# Side-chain edits in a minibinder for Sm D2

The target was the eukaryotic small nuclear ribonucleoprotein Sm D2.

Target sequence: MSRPMEEDAPSKNEEEEFSTGPLSVLMMSVKNNTQVLINCRNNKKLLGRVRAFDRHCNMVLENVREMWTEVPKTGKGKKKAQPVNKDRFISKMFLRGDSVIIVLRNPK

Starting binder sequence: GREFPEEELEGFSSPLFKDMAYFLMNFADELSEEKREEIYELLLDFLRRVRREGLSEEERVDRLEDFVVEIVEEYQ

In silico complex, binder last:
């Protein structure tokens, strides 16, 4: 069975949802080729461009800088508490929407 | 246009694998009928090849991830 005629268009509800929520930020990234900042449940932040996404925030990202902080466990004495910032570059990746906490426009 | 034959996903138990396969189907559904059919055929060939190769579930997920990102790049 095909989708109902009115529901097959990008529905008015989807466009309204895309105007104010995290999906609107993803849509603008695709349309304007701009970066987004994504906080993920694994305590990592991703800065990258969205190439494709769906309503569940599953997405393909491009030119991603993955960033996180580690607290070294090794060491002598109490000076091991200082966090260390880490990052790596990922040229393209798939991100599951259930890993996403929040999506923000890159303020820069 | 035809629907993707979802029985071709039988035997793949990873939820992530299935999520990525459905993501690609949905991506293809937003394209022209010609491009949609091309992607569906590529995905069918991919699934059948991966099924034959005796890969672990982790290896299958890695292969599909690479496939999805490449198709999106090619057809965007």
């Amino acid at each position: 069975m095909s989708r109902p005629m009115e529901e097959d268009a990008p529905s008015k509800n989807e466009e309204e949802e895309f105007s104010t929520g995290p999906l609107s930020v993803l849509m603008m990234s695709v349309k304007n080729n701009t970066q987004v900042l994504i906080n993920c449940r694994n305590n990592k932040k991703l800065l990258g461009r969205v190439r494709a996404f769906d309503r569940h925030c599953n997405m393909v990202l491009e030119n991603v800088r993955e960033m996180w902080t580690e607290v070294p466990k090794t060491g002598k004495g109490k000076k091991k508490a200082q966090p260390v910032n880490k990052d790596r570059f990922i040229s393209k990746m798939f991100l599951r929407g259930d890993s996403v906490i929040i999506v923000l426009r890159n303020p820069k | 246009g035809r629907e993707f034959p979802e029985e071709e996903l039988e035997g793949f138990s990873s939820p992530l694998f299935k999520d990525m396969a459905y993501f690609l189907m949905n991506f293809a559904d937003e394209l022209s009928e010609e491009k949609r059919e091309e992607i569906y055929e590529l995905l069918l060939d991919f699934l059948r090849r991966v099924r034959r190769e005796g890969l672990s579930e982790e290896e299958r997920v890695d292969r599909l991830e690479d496939f999805v990102v490449e198709i999106v790049e090619e057809y965007q």

Every structure and outcome reported here was computed rather than measured, so all statements about binding are predictions.

## Binder contacts with the target's strands

The first step, M20I in helix 1 of the binder, was inferior to the starting design by the score. M20 had packed against F94, an aromatic residue on one of the target's strands, whereas the variant could not be placed on the target with confidence. Isoleucine is hydrophobic like methionine, but shorter and branched close to the backbone. Without a reliable model, the contacts did not explain why it fared worse in this sequence, and M20 was kept.

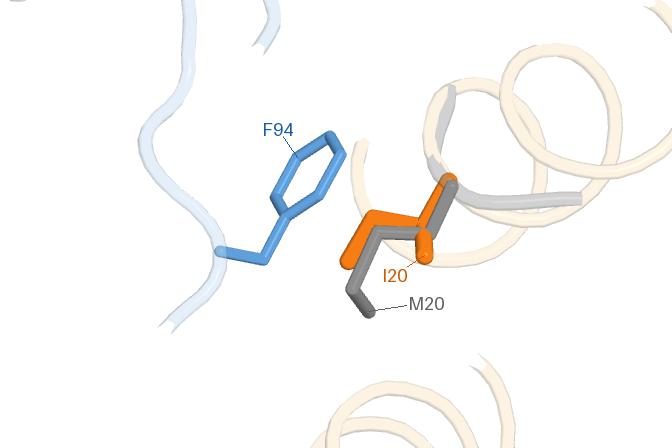
M20I beside target F94, with the variant laid onto the earlier pose, the old side chain in gray, the new one in orange and target residues in blue. Dashes in these pictures mark polar contacts in a single prediction; only those that persist from model to model count as bonds in the text.

E73W, in helix 3, also proved inferior by the score. The binder's E73 had lain against target K92 and formed a salt bridge with it, and no dependable pose emerged with tryptophan. The edit removed the charge pair and introduced a large, rigid ring, which may have been hard to accommodate there. The starting design remained the best design so far.

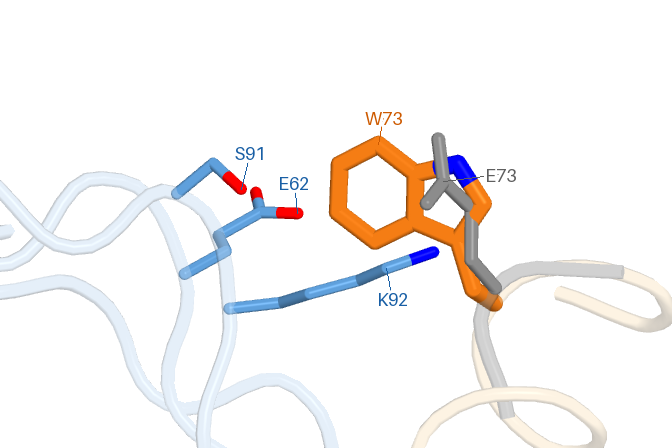
E73W with target residues E62, S91 and K92.

Step 3 made the edit F23L, which was far inferior by the score and was dropped. F23, in helix 1, had the broadest reach of any binder residue, touching target A52, F53, D54, N58, M59, V60 and F94. With leucine, the position of the binder became uncertain. Leucine preserves hydrophobicity but lacks the size and flat face of a phenyl ring, so it probably could not cover the same patch.

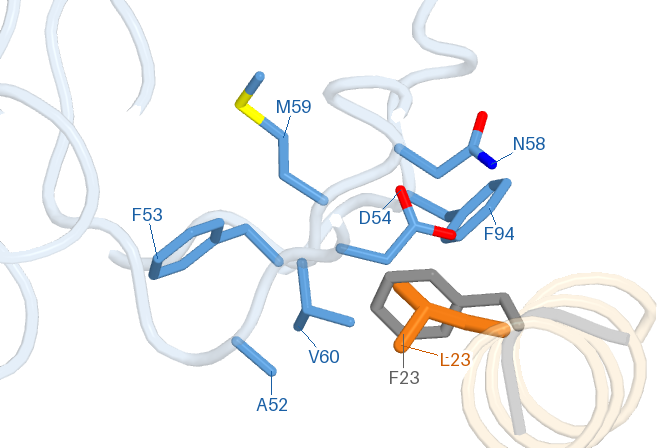
F23L with target residues A52, F53, D54, N58, M59, V60 and F94.

By the score, E65S in helix 3 was likewise far inferior to the starting design. The binder's E65 had both packed on target F94 and made a hydrogen bond to its backbone. The serine variant yielded no trustworthy complex. Serine can form hydrogen bonds, but it is much shorter than glutamate and probably could reach neither the backbone nor the ring. E65 stayed.

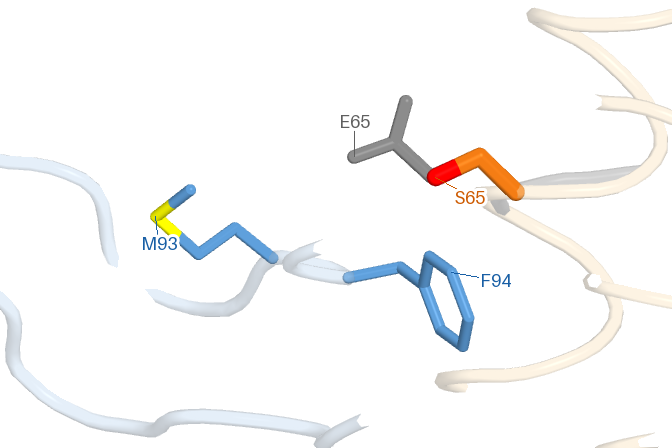
E65S near target M93 and F94, with the variant laid onto the earlier pose.

Step 5, E73L, was far superior by the score and became the best design so far. Where glutamate had packed and paired with target K92, leucine packed against R51, E62 and K92. Elsewhere in helix 3, V69 added a contact with target F94. Although all three of the leucine's partners are charged, their side chains have hydrocarbon stems on which a nonpolar residue can rest. The wider packing presumably outweighed the lost salt bridge, and removing a negative charge near target E62 may also have helped.

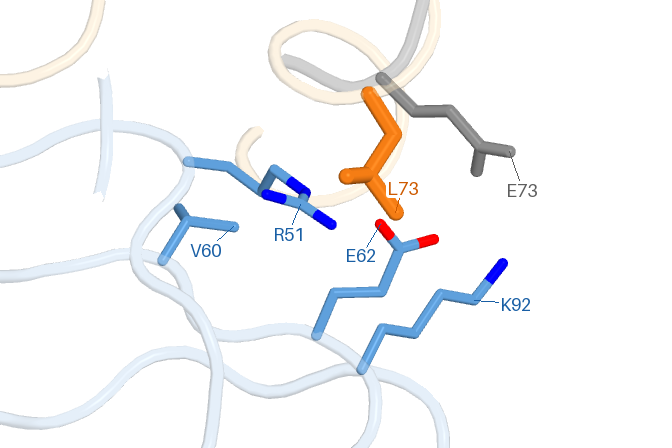
E73L with target residues R51, V60, E62 and K92.

## Helix 3 against target A52, V60 and F94

V72I was far inferior by the score to the design carrying L73. The binder's V72 had been seated against target R51, A52 and V60, but the isoleucine variant had no reliable placement. Isoleucine is only one methylene group larger than valine, so the size of the decline suggested a snug site with little spare room. Valine was retained.

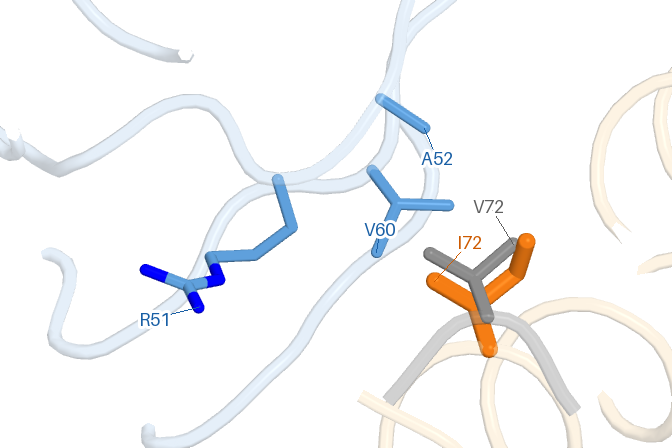
V72I with target residues R51, A52 and V60.

In step 7, V68E gave a design that was far inferior by the score. In the best design so far, the binder's V68 rested on target F94, and with glutamate the predicted complex became uncertain. A carboxylate is costly to take out of water and a poor partner for the face of an aromatic ring, which probably accounted for the result. The edit was not carried forward.

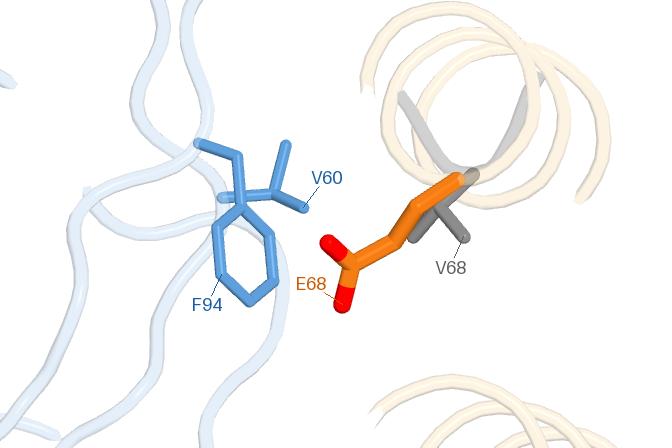
V68E near target V60 and F94, with the variant laid onto the earlier pose.

## Helix 1 and the patch around target K92

D29G, in helix 1, was superior by the score and joined E73L in the best design so far. Neither aspartate nor glycine at this binder position made a steady contact with the target, so the contacts did not explain the gain. The edit removed a negative charge and allowed more backbone freedom, and any benefit was presumably indirect.

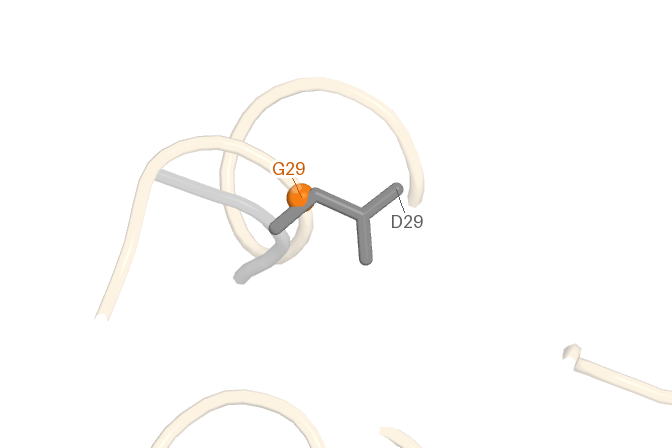
D29G, with no target residue close enough to be drawn.

Step 9, L73E, restored the original glutamate and was inferior by the score. In the best design so far, L73 packed on target R51 and K92. Glutamate touched only K92 and re-formed its salt bridge, while a salt bridge between the binder's E70 and the same lysine disappeared. The edit thus appeared to trade one charge pair for another while giving up the packing on R51. Leucine, which left K92 available to E70, was kept.

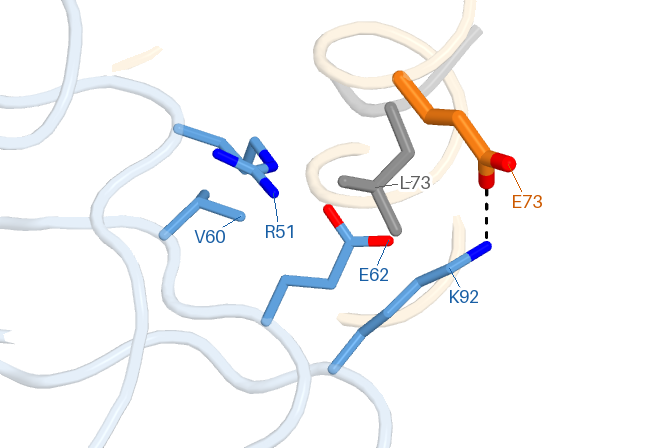
L73E with target residues R51, V60, E62 and K92.

The next edit, D19V in helix 1, was far inferior by the score and was discarded. The binder's D19 had formed a salt bridge with R96, in a target loop. Valine only grazed target N58, and the binder shifted on the target. A short, nonpolar side chain probably suited this polar spot poorly, and valine's low preference for helices may have added to the cost.

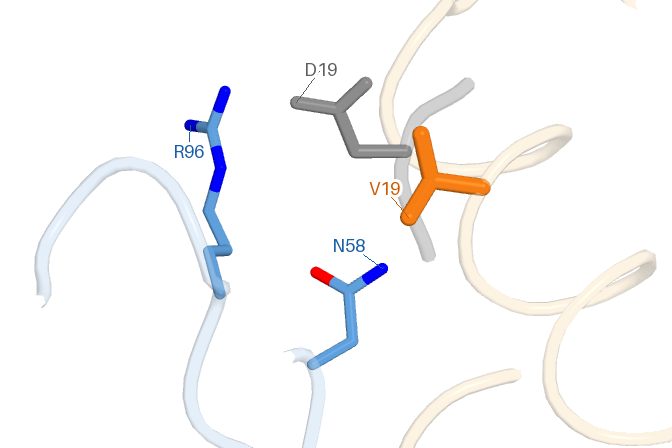
D19V with target residues N58 and R96.

Step 11 applied M20I to the binder that now carried G29 and L73, and the result was superior by the score. It became the best design so far. Isoleucine packed on target F94 as methionine had, while the salt bridge between the binder's D19 and target R96 was lost. These contacts explained neither the gain nor the contrast with step 1, and the value of the edit evidently depended on the rest of the sequence. The result also showed that a design could improve without the D19 salt bridge, so its loss may not have been the whole problem with D19V.

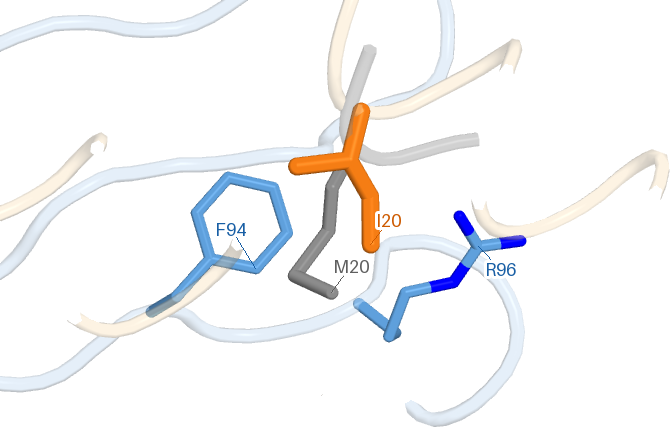
M20I with target residues F94 and R96.

L73E, tried again with I20 in place, was far inferior by the score. The binder's L73 had still been packed against target R51 and K92, and this time the glutamate variant could not be positioned reliably. Leucine had now outperformed glutamate in every sequence in which they were compared, consistent with a site that rewards nonpolar packing more than a charge pair. L73 remained.

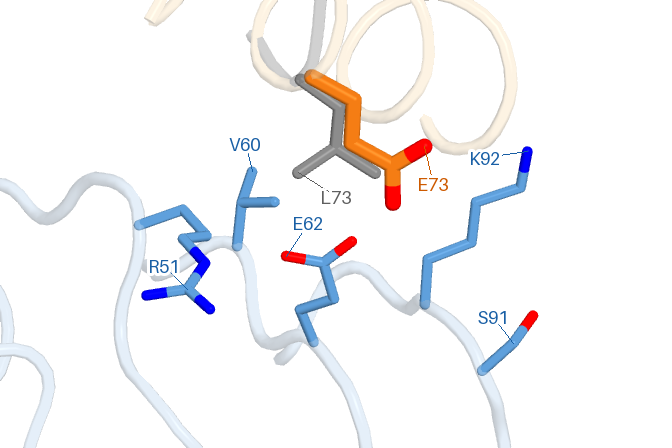
L73E near target R51, V60, E62, S91 and K92, with the variant laid onto the earlier pose.

## Helix 1 positions outside the contact patch

In step 13, E30M was about level by the score with the best design so far. Neither glutamate nor methionine at this binder position touched the target consistently, although the pose moved. With no steady partner, the added hydrophobic side chain apparently had little to contribute, and E30 was kept.

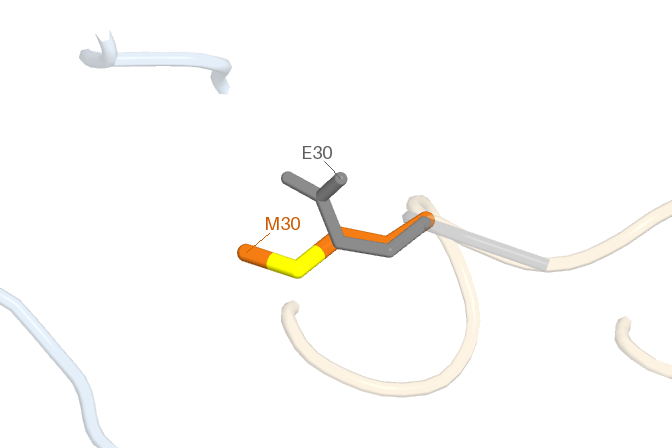
E30M, with the old binder laid onto the new pose and no target residue close enough to be drawn.

G29A likewise left the score essentially unchanged, and glycine stayed. Binder position 29 again had no lasting contact with the target. Since alanine did about as well as glycine, the gain in step 8 more likely came from removing aspartate than from the flexibility peculiar to glycine.

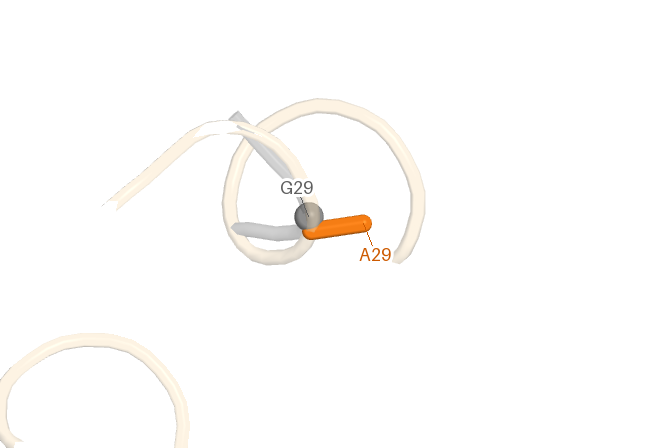
G29A, with the old binder laid onto the new pose and no target residue close enough to be drawn.

## The binder's C-terminal end against target R51

V72F, in step 15, was far inferior by the score and was not adopted. The binder's V72 had packed on target R51, A52 and V60. Phenylalanine kept R51 and A52, left V60 and reached V30 and F53, and the binder moved to a different pose. The binder's L16 switched from target R96 to F94, and salt bridges formed from D19 to target R96 and from E30 to target R55. At the same time, the binder's F23 lost its hold on target M59 and V60.

The new contacts therefore did not compensate for the old ones. Taken with V72I, the result suggested that a side chain larger than valine at position 72 prevented the binder from seating properly, here with effects that extended to helix 1.

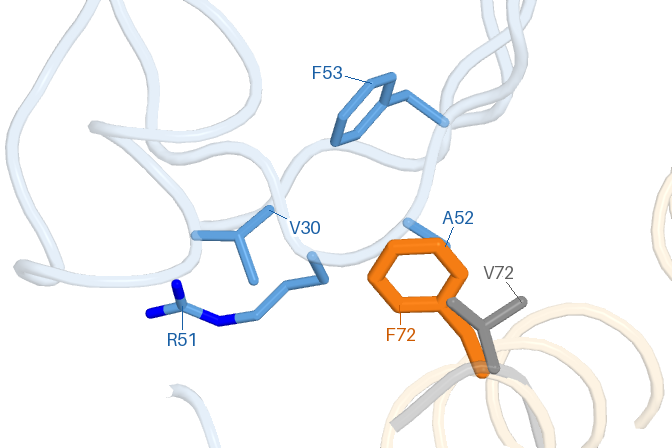
V72F with target residues V30, R51, A52 and F53, with the old binder laid onto the new pose.

Q76M, in the binder's C-terminal loop, was roughly equivalent by the score to the best design so far. Glutamine and methionine both packed on target R51. The two are similar in length, and either could presumably lie along the arginine, so polarity seemed to matter little there. Q76 was retained.

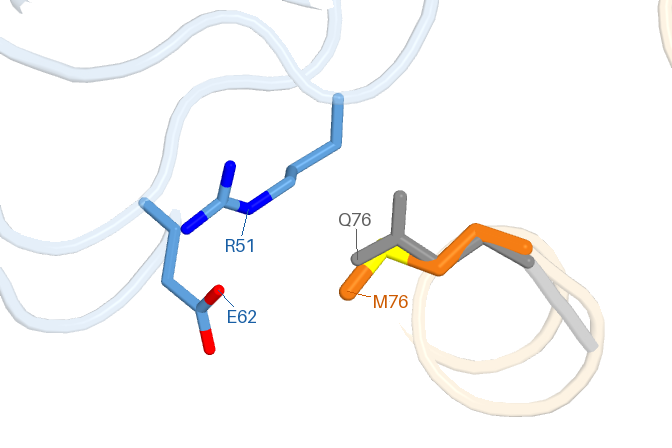
Q76M with target residues R51 and E62.

## The assembled interface

The best design overall came from step 11 and carried M20I, D29G and E73L. It was far superior to the starting design by the score, and its interface was predicted with confidence.

Final binder sequence: GREFPEEELEGFSSPLFKDIAYFLMNFAGELSEEKREEIYELLLDFLRRVRREGLSEEERVDRLEDFVVEIVLEYQ

In helix 1, F23 kept its broad patch and I20 rested on target F94, while L16, N26 and F27 touched target R96, P4 and A52, respectively. In helix 3, E65, V68 and V69 all met target F94, with V69 also reaching V60, K92 and M93. V72 sat on target R51, A52 and V60, L73 lay against R51 and K92, and E70 paired with K92. The terminal Q76 also touched R51.

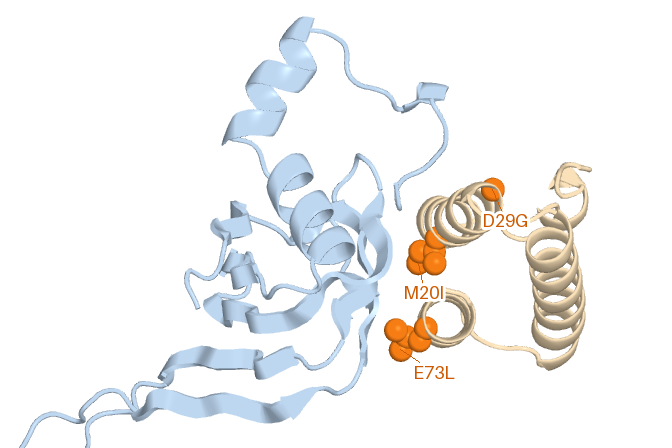
The whole final complex, with the target in pale blue, the binder in pale orange and the side chains that differ from the start as orange spheres.

## What Sm D2 wants from a binder

The predictions favored closely fitted, mostly nonpolar packing on the target's strands around A52, V60 and F94. Binder position 23 called for a broad aromatic ring, for which leucine was no substitute. Around target F94, the favored arrangement was valine at 68 and 69, a hydrophobic residue at 20 and the long glutamate at 65. Isoleucine at 20 helped only in the sequence that already held G29 and L73. Position 72 favored the small valine, and position 73 favored leucine across the stems of target R51 and K92, with E70 supplying the charge pair. Aspartate was preferred to valine at 19, even though its salt bridge was absent from the final model.

The changes to avoid, according to the predictions, were shrinking 23 or 65, putting a negative charge at 68, enlarging 72, and placing glutamate or tryptophan at 73. Positions 30 and 76 tolerated methionine, and position 29 accepted glycine or alanine, with aspartate less favored. Extra salt bridges did not by themselves improve predicted binding, which appeared to depend more on side chains of the right size for the target's strands.